A binder for this site must cover the greasy side chains of several helices and strands while accommodating the amides, carboxylates and backbone groups among them. The target is a NIPSNAP domain-containing protein from Chloroflexota, and the binder is a nanobody with three binding loops, CDR1 to CDR3. All structures and binding effects here are computed predictions, not measurements.

Target sequence: MKYALRNTWVCQRGKSPEAMTGFKAVAENYRNMGVVTRLYVDISGDMDVIVMELEIDSLDGYFKDHRAFYAGMDDATKGLIDGLNENTSSGKRVLYEIIEL

Starting nanobody: QLQLQESGPGLVKPSETLSLTCTVSGGSMNSDFVAWGWIRQPPGKGLEWIGHISHKGVAQYNPSLENRVTISVDTSKNQFSLKLSSVTAADTAVYYCARGFLFFFFPSDQNSNYRGQGTLVTVSS

Co-folded model of the target and the binder:
């Protein structure tokens, strides 16, 4: 069973290039490890919206690791998150089940 | 609570293969959001990233070491391993295993939220 984790960020105005640089690096980490990962930009709807979508095999791993990451975040990691957050104003995360045809 | 523990010989002869195992306890390795890595610190120097591996066996290595390094994973044993061939005195270091979240960059010294205690490996005749 495969799932799509879709992360959507609204970038602060004028900050899309900085935000995209960060999201490209994160996406490349996932892709280098064999995770199917895609980046999208909205070209017709909302300005300054970036989407990163991952294919994942386990919902249990997602929930446990997400909780563990935020619970165990050290100051250096918090600084990286704050830096990414400086370039965005909001975010949304949605899980989809992938229906195989 | 997740714990990582290095094990392996503390003394390796020049030209031989350094072999270490990291045992993971208190959690599963089966996640798409993490990688399992090796870093080292030579005496008096900074941390050096060696490489990391996903639970599916996909590895990435430090280019300076990639011709001598192999990292392997066995999720059924909750273990991953390091083999570094053709060692010299320059490979003497404290070796750490670590878990890193893929959400962030892996710089040369690895930004991980959890690291083992480390094991000294000395390369000597």
């Amino acid at each position: 069973m495969k799932y799509a984790l879709r992360n959507t960020w609204v970038c602060q105005r004028g900050k899309s290039p900085e935000a995209m640089t960060g999201f490209k690096a994160v996406a490349e980490n996932y892709r280098n490890m064999g995770v199917v990962t895609r980046l999208y930009v909205d070209i017709s709807g909302d300005m300054d919206v970036i989407v990163m979508e991952l294919e994942i095999d386990s919902l249990d791993g997602y929930f446990k690791d997400h909780r563990a990451f935020y619970a165990g975040m050290d100051d250096a990691t918090k600084g990286l998150i704050d830096g990414l957050n400086e370039n965005t104003s909001s975010g949304k995360r949605v899980l989809y089940e992938i229906i195989e045809l | 609570q997740l714990q990582l523990q290095e094990s392996g010989p503390g003394l390796v002869k020049p030209s031989e293969t350094l072999s270490l195992t990291c045992t993971v306890s208190g959690g599963s390795m089966n996640s798409d959001f993490v990688a399992w890595g090796w870093i080292r610190q030579p005496p008096g120097k900074g941390l050096e990233w060696i490489g990391h591996i996903s639970h599916k066996g996909v590895a990435q290595y430090n280019p300076s070491l990639e011709n001598r390094v192999t990292i392997s994973v066995d999720t059924s044993k909750n273990q991953f391993s390091l083999k570094l061939s053709s060692v010299t005195a320059a490979d003497t270091a404290v070796y750490y295993c670590a878990r890193g979240f893929l959400f962030f960059f892996f710089p040369s010294d690895q930004n991980s939220n959890y690291r083992g205690q480390g094991t000294l490996v000395t390369v000597s005749s």

Numbering runs sequentially along each chain, not by an antibody scheme. Each design is compared with the parent sequence, the best so far.

The first design carries F105->L in CDR3, which is predicted to be tolerated, with no gain. The phenylalanine rests against target A25, whereas leucine only grazes target N29. The ring's contact therefore seems to be worth little, and the parent sequence stays.

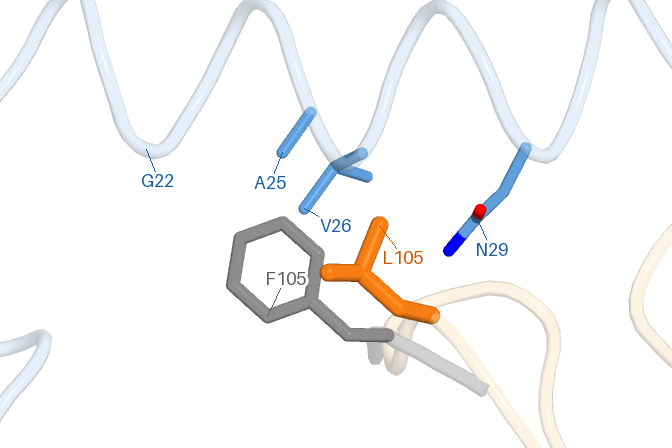
F105->L near target G22, A25, V26 and N29, with the old side chain gray, the new one orange and the target's residues blue. Only one of the repeated predictions is pictured each time, with dashes for its possible hydrogen bonds; the discussion ignores those that don't recur across predictions.

V34->F in CDR1 is computed to be unfavorable. Valine just reaches target D65, and with phenylalanine the nanobody has no reliable modelled placement. The ring may lack room in this arrangement, though there are no new contacts to confirm that.

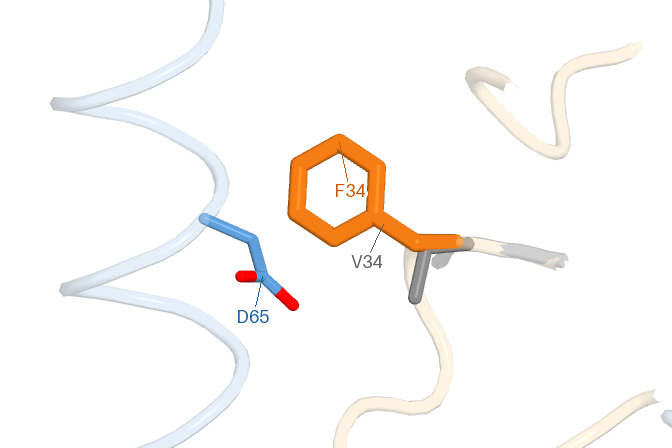
V34->F beside target D65, overlaid on the parent's pose.

With F33->W in CDR1, predicted affinity falls. Phenylalanine sits among target L5, Y30, L54, I56 and Y62, a cluster of aliphatic and aromatic side chains. The tryptophan design cannot be placed with confidence, perhaps because its double ring is too large for this pocket.

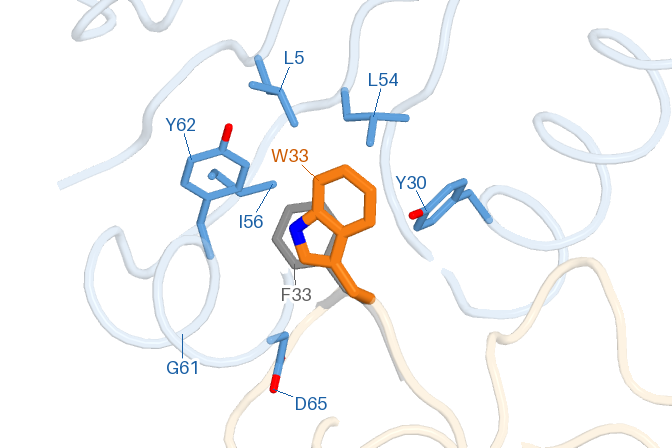
F33->W among target L5, Y30, L54, I56 and Y62, overlaid on the parent's pose.

F33->E/F104->M is predicted to be damaging. In the parent, binder F33 occupies its pocket and F104 in CDR3 lies against target F69, T77, L80 and I81; the variant's placement is uncertain. Burying a carboxylate is usually costly, but the two edits cannot be separated here.

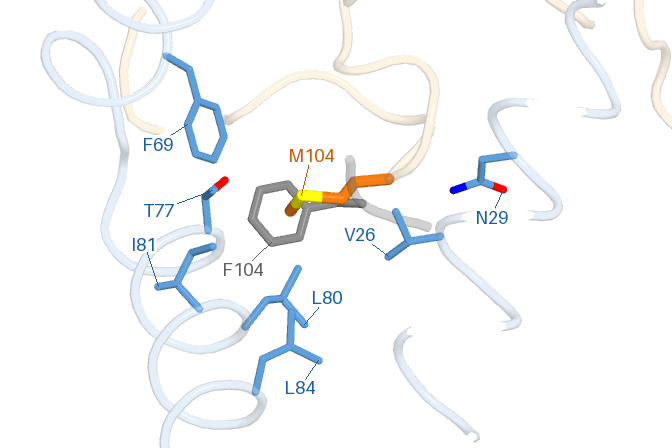
F104->M near target F69, T77, L80 and I81, overlaid on the parent's pose.

F103->I in CDR3 leaves predicted affinity about level. Isoleucine keeps the ring's contacts with target V26 and L84 and adds target F69. Aromaticity appears unnecessary at this position, but the edit is not carried forward.

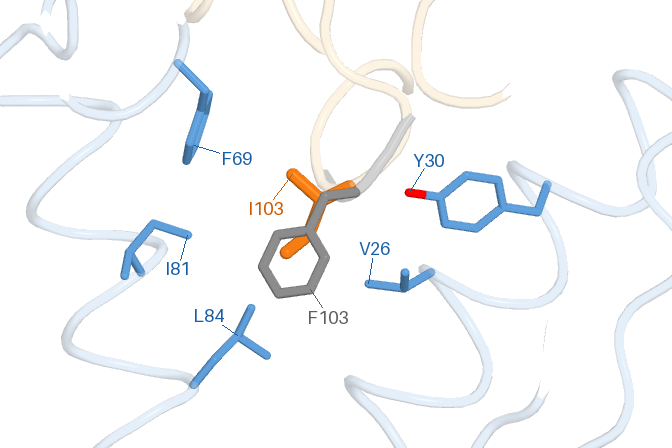
F103->I near target V26, F69 and L84.

D32->R in CDR1 is predicted to diminish binding. Aspartate lies against target I56 and hydrogen-bonds to the backbone of target D57, despite that residue's like charge. Arginine could in principle relieve the repulsion, yet gives no dependable complex. The short side chain's fit and hydrogen bond may matter more than charge.

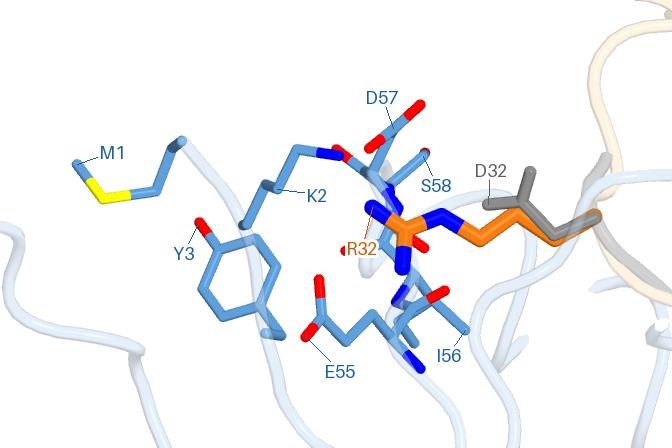
D32->R near target E55, I56 and D57, overlaid on the parent's pose.

V58->Y in CDR2 is computed to be favorable. Valine contacts only target M33, while tyrosine covers both M33 and G34. Glycine leaves its backbone accessible, so a flat ring plausibly finds extra surface there. This design becomes the parent sequence.

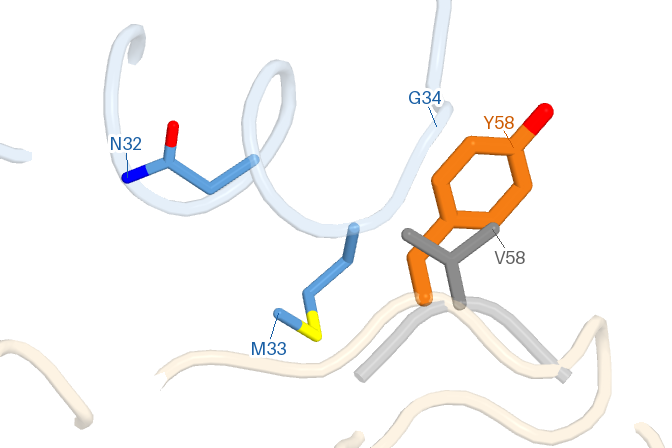
V58->Y beside target N32, M33 and G34.

With F103->P, predicted affinity rises. The ring touched target W9, V26 and L84; proline meets V26 and Y30, and its backbone takes over from binder L102 in hydrogen-bonding to target N29. Binder K56 gains a hydrogen bond to the target G34 backbone and binder R99 a salt bridge to target D65, although binder F33 and F104 lose some packing. Proline restricts the backbone and may favor a useful loop shape. The edit is kept.

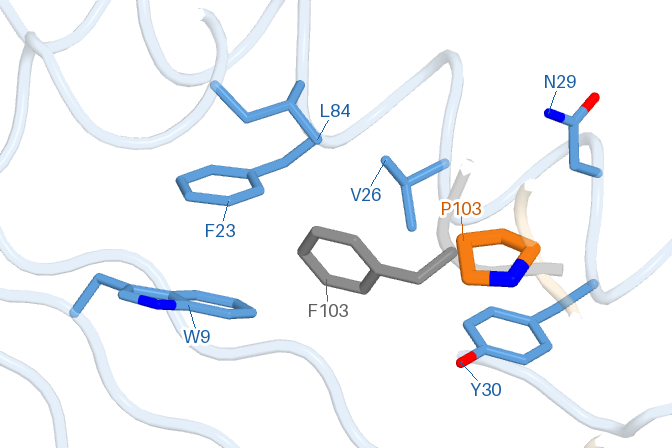
F103->P among target W9, V26, N29, Y30 and L84.

F33->I is inferior by the score. In the current parent, phenylalanine contacts target L5, I56, G61 and Y62. Isoleucine keeps only Y62 of these and otherwise meets target D65 and H66. The shorter, branched side chain apparently cannot reach the strand residues, so hydrophobicity alone seems insufficient.

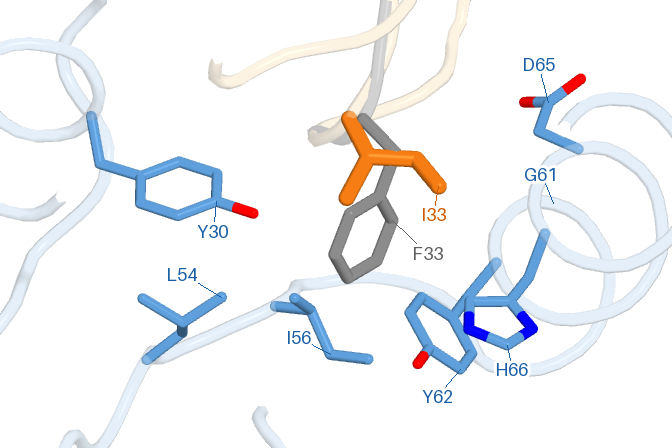
F33->I near target I56, Y62, D65 and H66.

D32->Y/F101->Y is predicted to be severely damaging. It replaces the aspartate that bonds to the target D57 backbone and adds a hydroxyl to the CDR3 ring lying on target D65, A68 and F69. No trustworthy arrangement emerges, and either edit could be responsible.

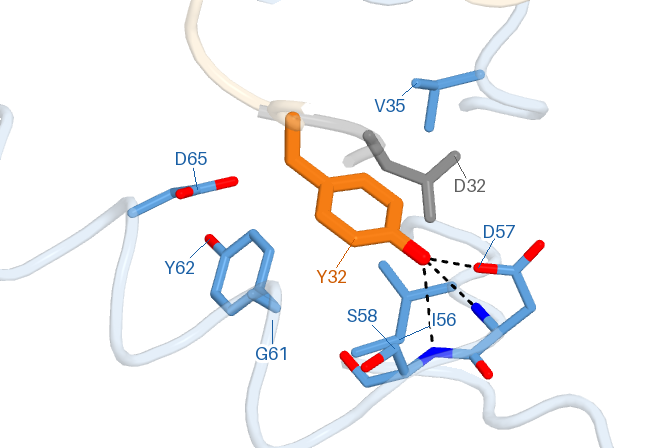
D32->Y near target I56, D57 and S58.

For F33->Y, predicted affinity falls sharply. Tyrosine retains target L5, I56 and Y62 but loses G61, while binder K56 loses its hydrogen bond and binder F104 leaves target I81. These changes hardly explain so large a drop; a hydroxyl buried without a partner is one possibility.

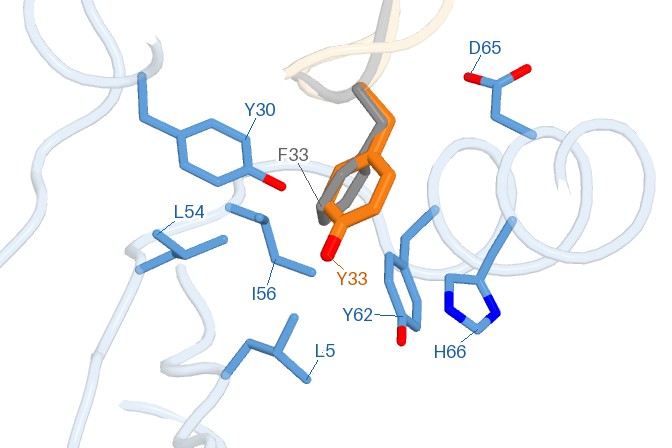
F33->Y among target L5, Y30, L54, I56 and Y62.

F106->G in CDR3 is computed to be neutral. The ring's contacts with target D74 and T77 vanish, and glycine makes no lasting ones. Added packing by binder F33, P103 and F104 may compensate. The parent sequence keeps F106.

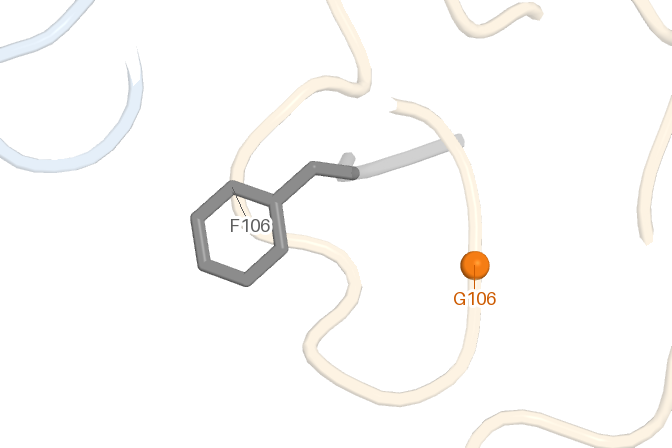
F106->G, with the old binder overlaid on the new pose and no target residue close enough to draw.

P103->F/N111->D, both in CDR3, is predicted to diminish binding greatly. The restored ring contacts target F69 in place of V26, Y30 and N29, and the K56 hydrogen bond and R99 salt bridge made by the binder disappear. Binder residue 111 still skims target G72 and now also D74, a like charge. The earlier single edit at 103 suggests that losing proline contributes, but the aspartate's share is unknown.

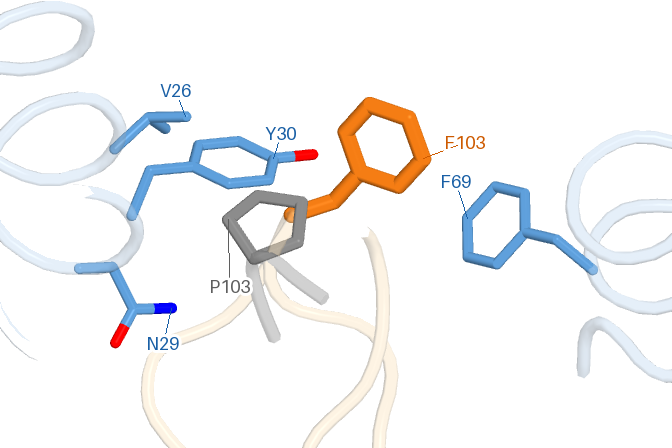
P103->F near target V26, N29, Y30 and F69.

Q60->L in CDR2 is predicted to be tolerated, without benefit. Glutamine brushes target N32 and M33, and leucine brushes M33 alone. Such marginal contact probably makes polarity unimportant, and the edit is not adopted.

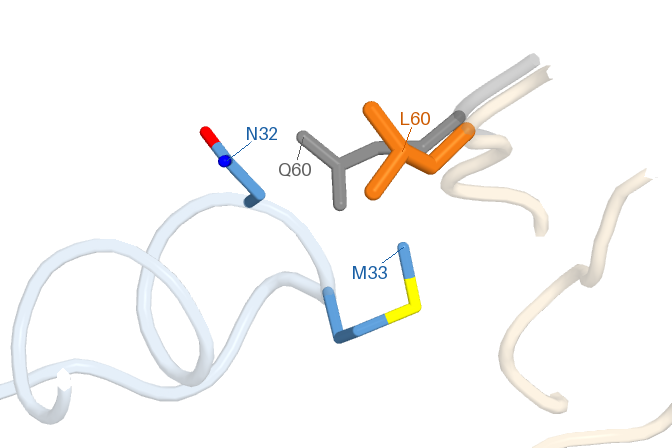
Q60->L beside target N32 and M33.

F33->T/R99->Y is computed to be unfavorable. Threonine keeps target Y62 and hydrogen-bonds to target D65, but gives up L5, I56 and G61. In CDR3, tyrosine forfeits arginine's salt bridge to D65 and finds no stable partner. New contacts from binder D32, S108 and Q110 apparently fall short of offsetting the combined losses.

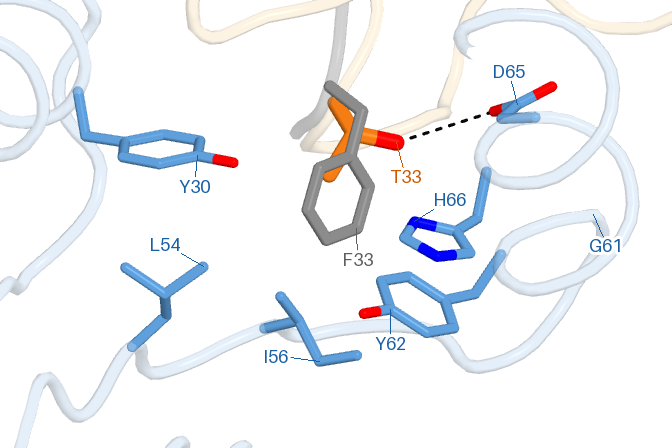
F33->T near target I56, Y62 and D65.

Under S54->G in CDR2, predicted affinity falls. Serine both touches target M33 and hydrogen-bonds to its backbone, whereas glycine scarcely reaches it. Binder D32 and K56 also lose their hydrogen bonds to the target's backbone, suggesting that this small side chain helps position both loops.

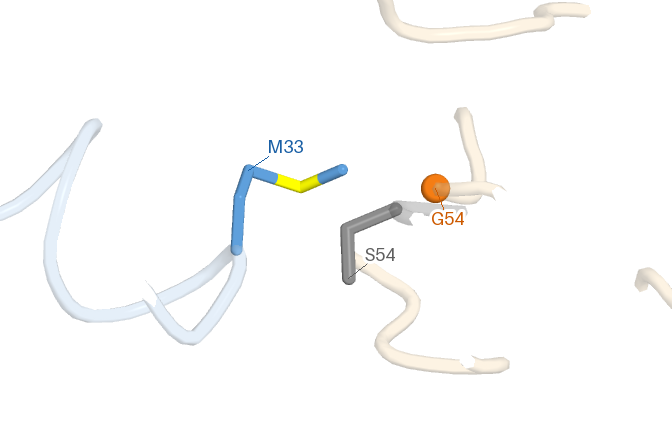
S54->G beside target M33.

V34->F/F105->L is predicted to boost binding. Binder F34 keeps valine's contact with target D65 and adds F69, while L105 settles against target N29, where the parent's F105 had no persistent contact. The pose shifts: binder R99 loses its salt bridge, F101 trades target D65 for Y70, and L102 regains its backbone bond to N29. Singly, in the starting nanobody, these edits were computed to be unfavorable and neutral respectively, so the gain may depend on their pairing, on the edits adopted since, or on both. Both join the parent sequence.

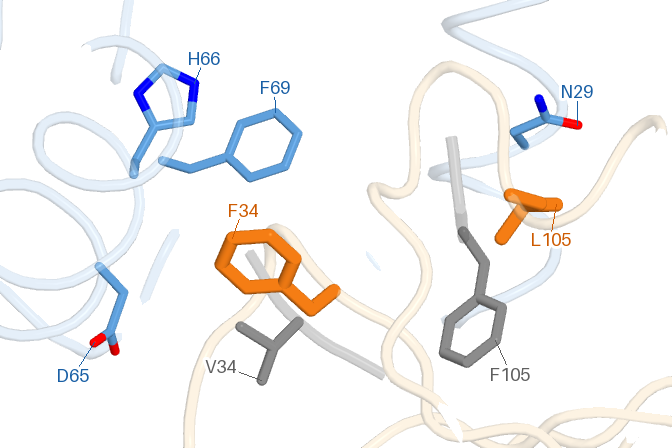
V34->F/F105->L with target N29, D65, H66 and F69.

F104->L is predicted to be advantageous and is kept. Leucine contacts target L80, I81 and L84 just as the ring did, so its own partners do not explain the gain. Binder F33 now reaches target L54 and binder F101 reaches target I81, while binder S54 and P103 lose hydrogen bonds. The smaller side chain may let other residues seat more closely.

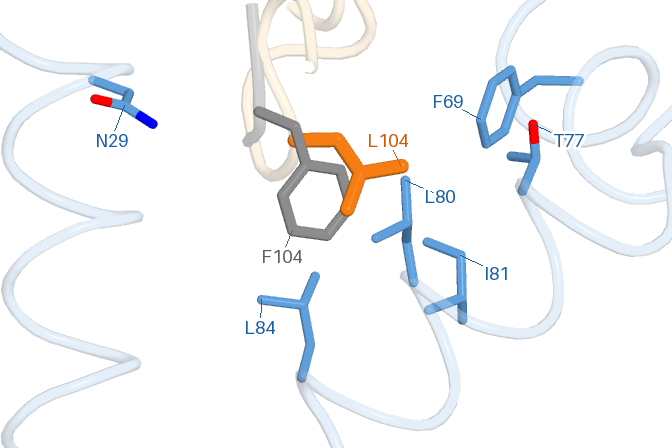
F104->L near target L80, I81 and L84.

The best design overall is V34->F/V58->Y/F103->P/F104->L/F105->L, which is far superior to the start by the score and has a confidently predicted interface.

Final sequence: QLQLQESGPGLVKPSETLSLTCTVSGGSMNSDFFAWGWIRQPPGKGLEWIGHISHKGYAQYNPSLENRVTISVDTSKNQFSLKLSSVTAADTAVYYCARGFLPLLFPSDQNSNYRGQGTLVTVSS

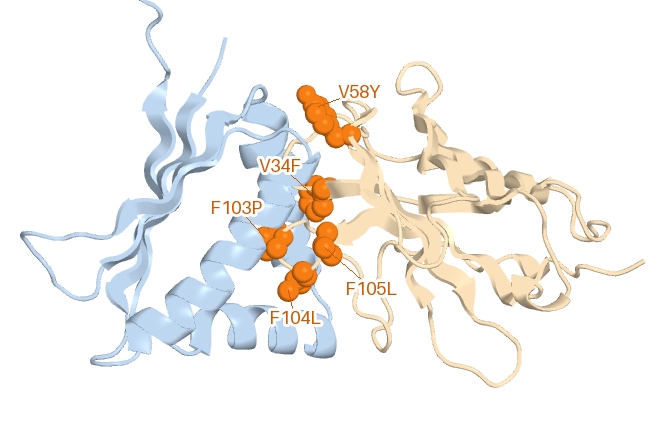
The whole final complex, with the target pale blue, the binder pale orange and the side chains that differ from the start as orange spheres.

For this target, the predictions favor a closely fitted hydrophobic interface with a few polar anchors. Binder position 33 prefers phenylalanine in the pocket formed by target L5, Y30, L54, I56 and Y62; tryptophan, isoleucine and especially tyrosine are best avoided. Nearby, the predictions favor keeping binder D32 against the target D57 backbone and S54 against target M33, and placing tyrosine at 58 over target M33 and G34. Reversing the charge at 32 or removing the side chain at 54 is disfavored.

In CDR3, binder F101 and L102 supply packing against the target's helices, and the predictions favor proline at 103 beside target V26 and Y30 and leucine at 104 against target L80, I81 and L84. Phenylalanine at 34 and leucine at 105 are favored as a pair in a binder that already has Y58 and P103. Positions 60 and 106 appear permissive for the edits tried. Shape seems to count for more than bulk, and an edit's predicted value can change with the sequence around it.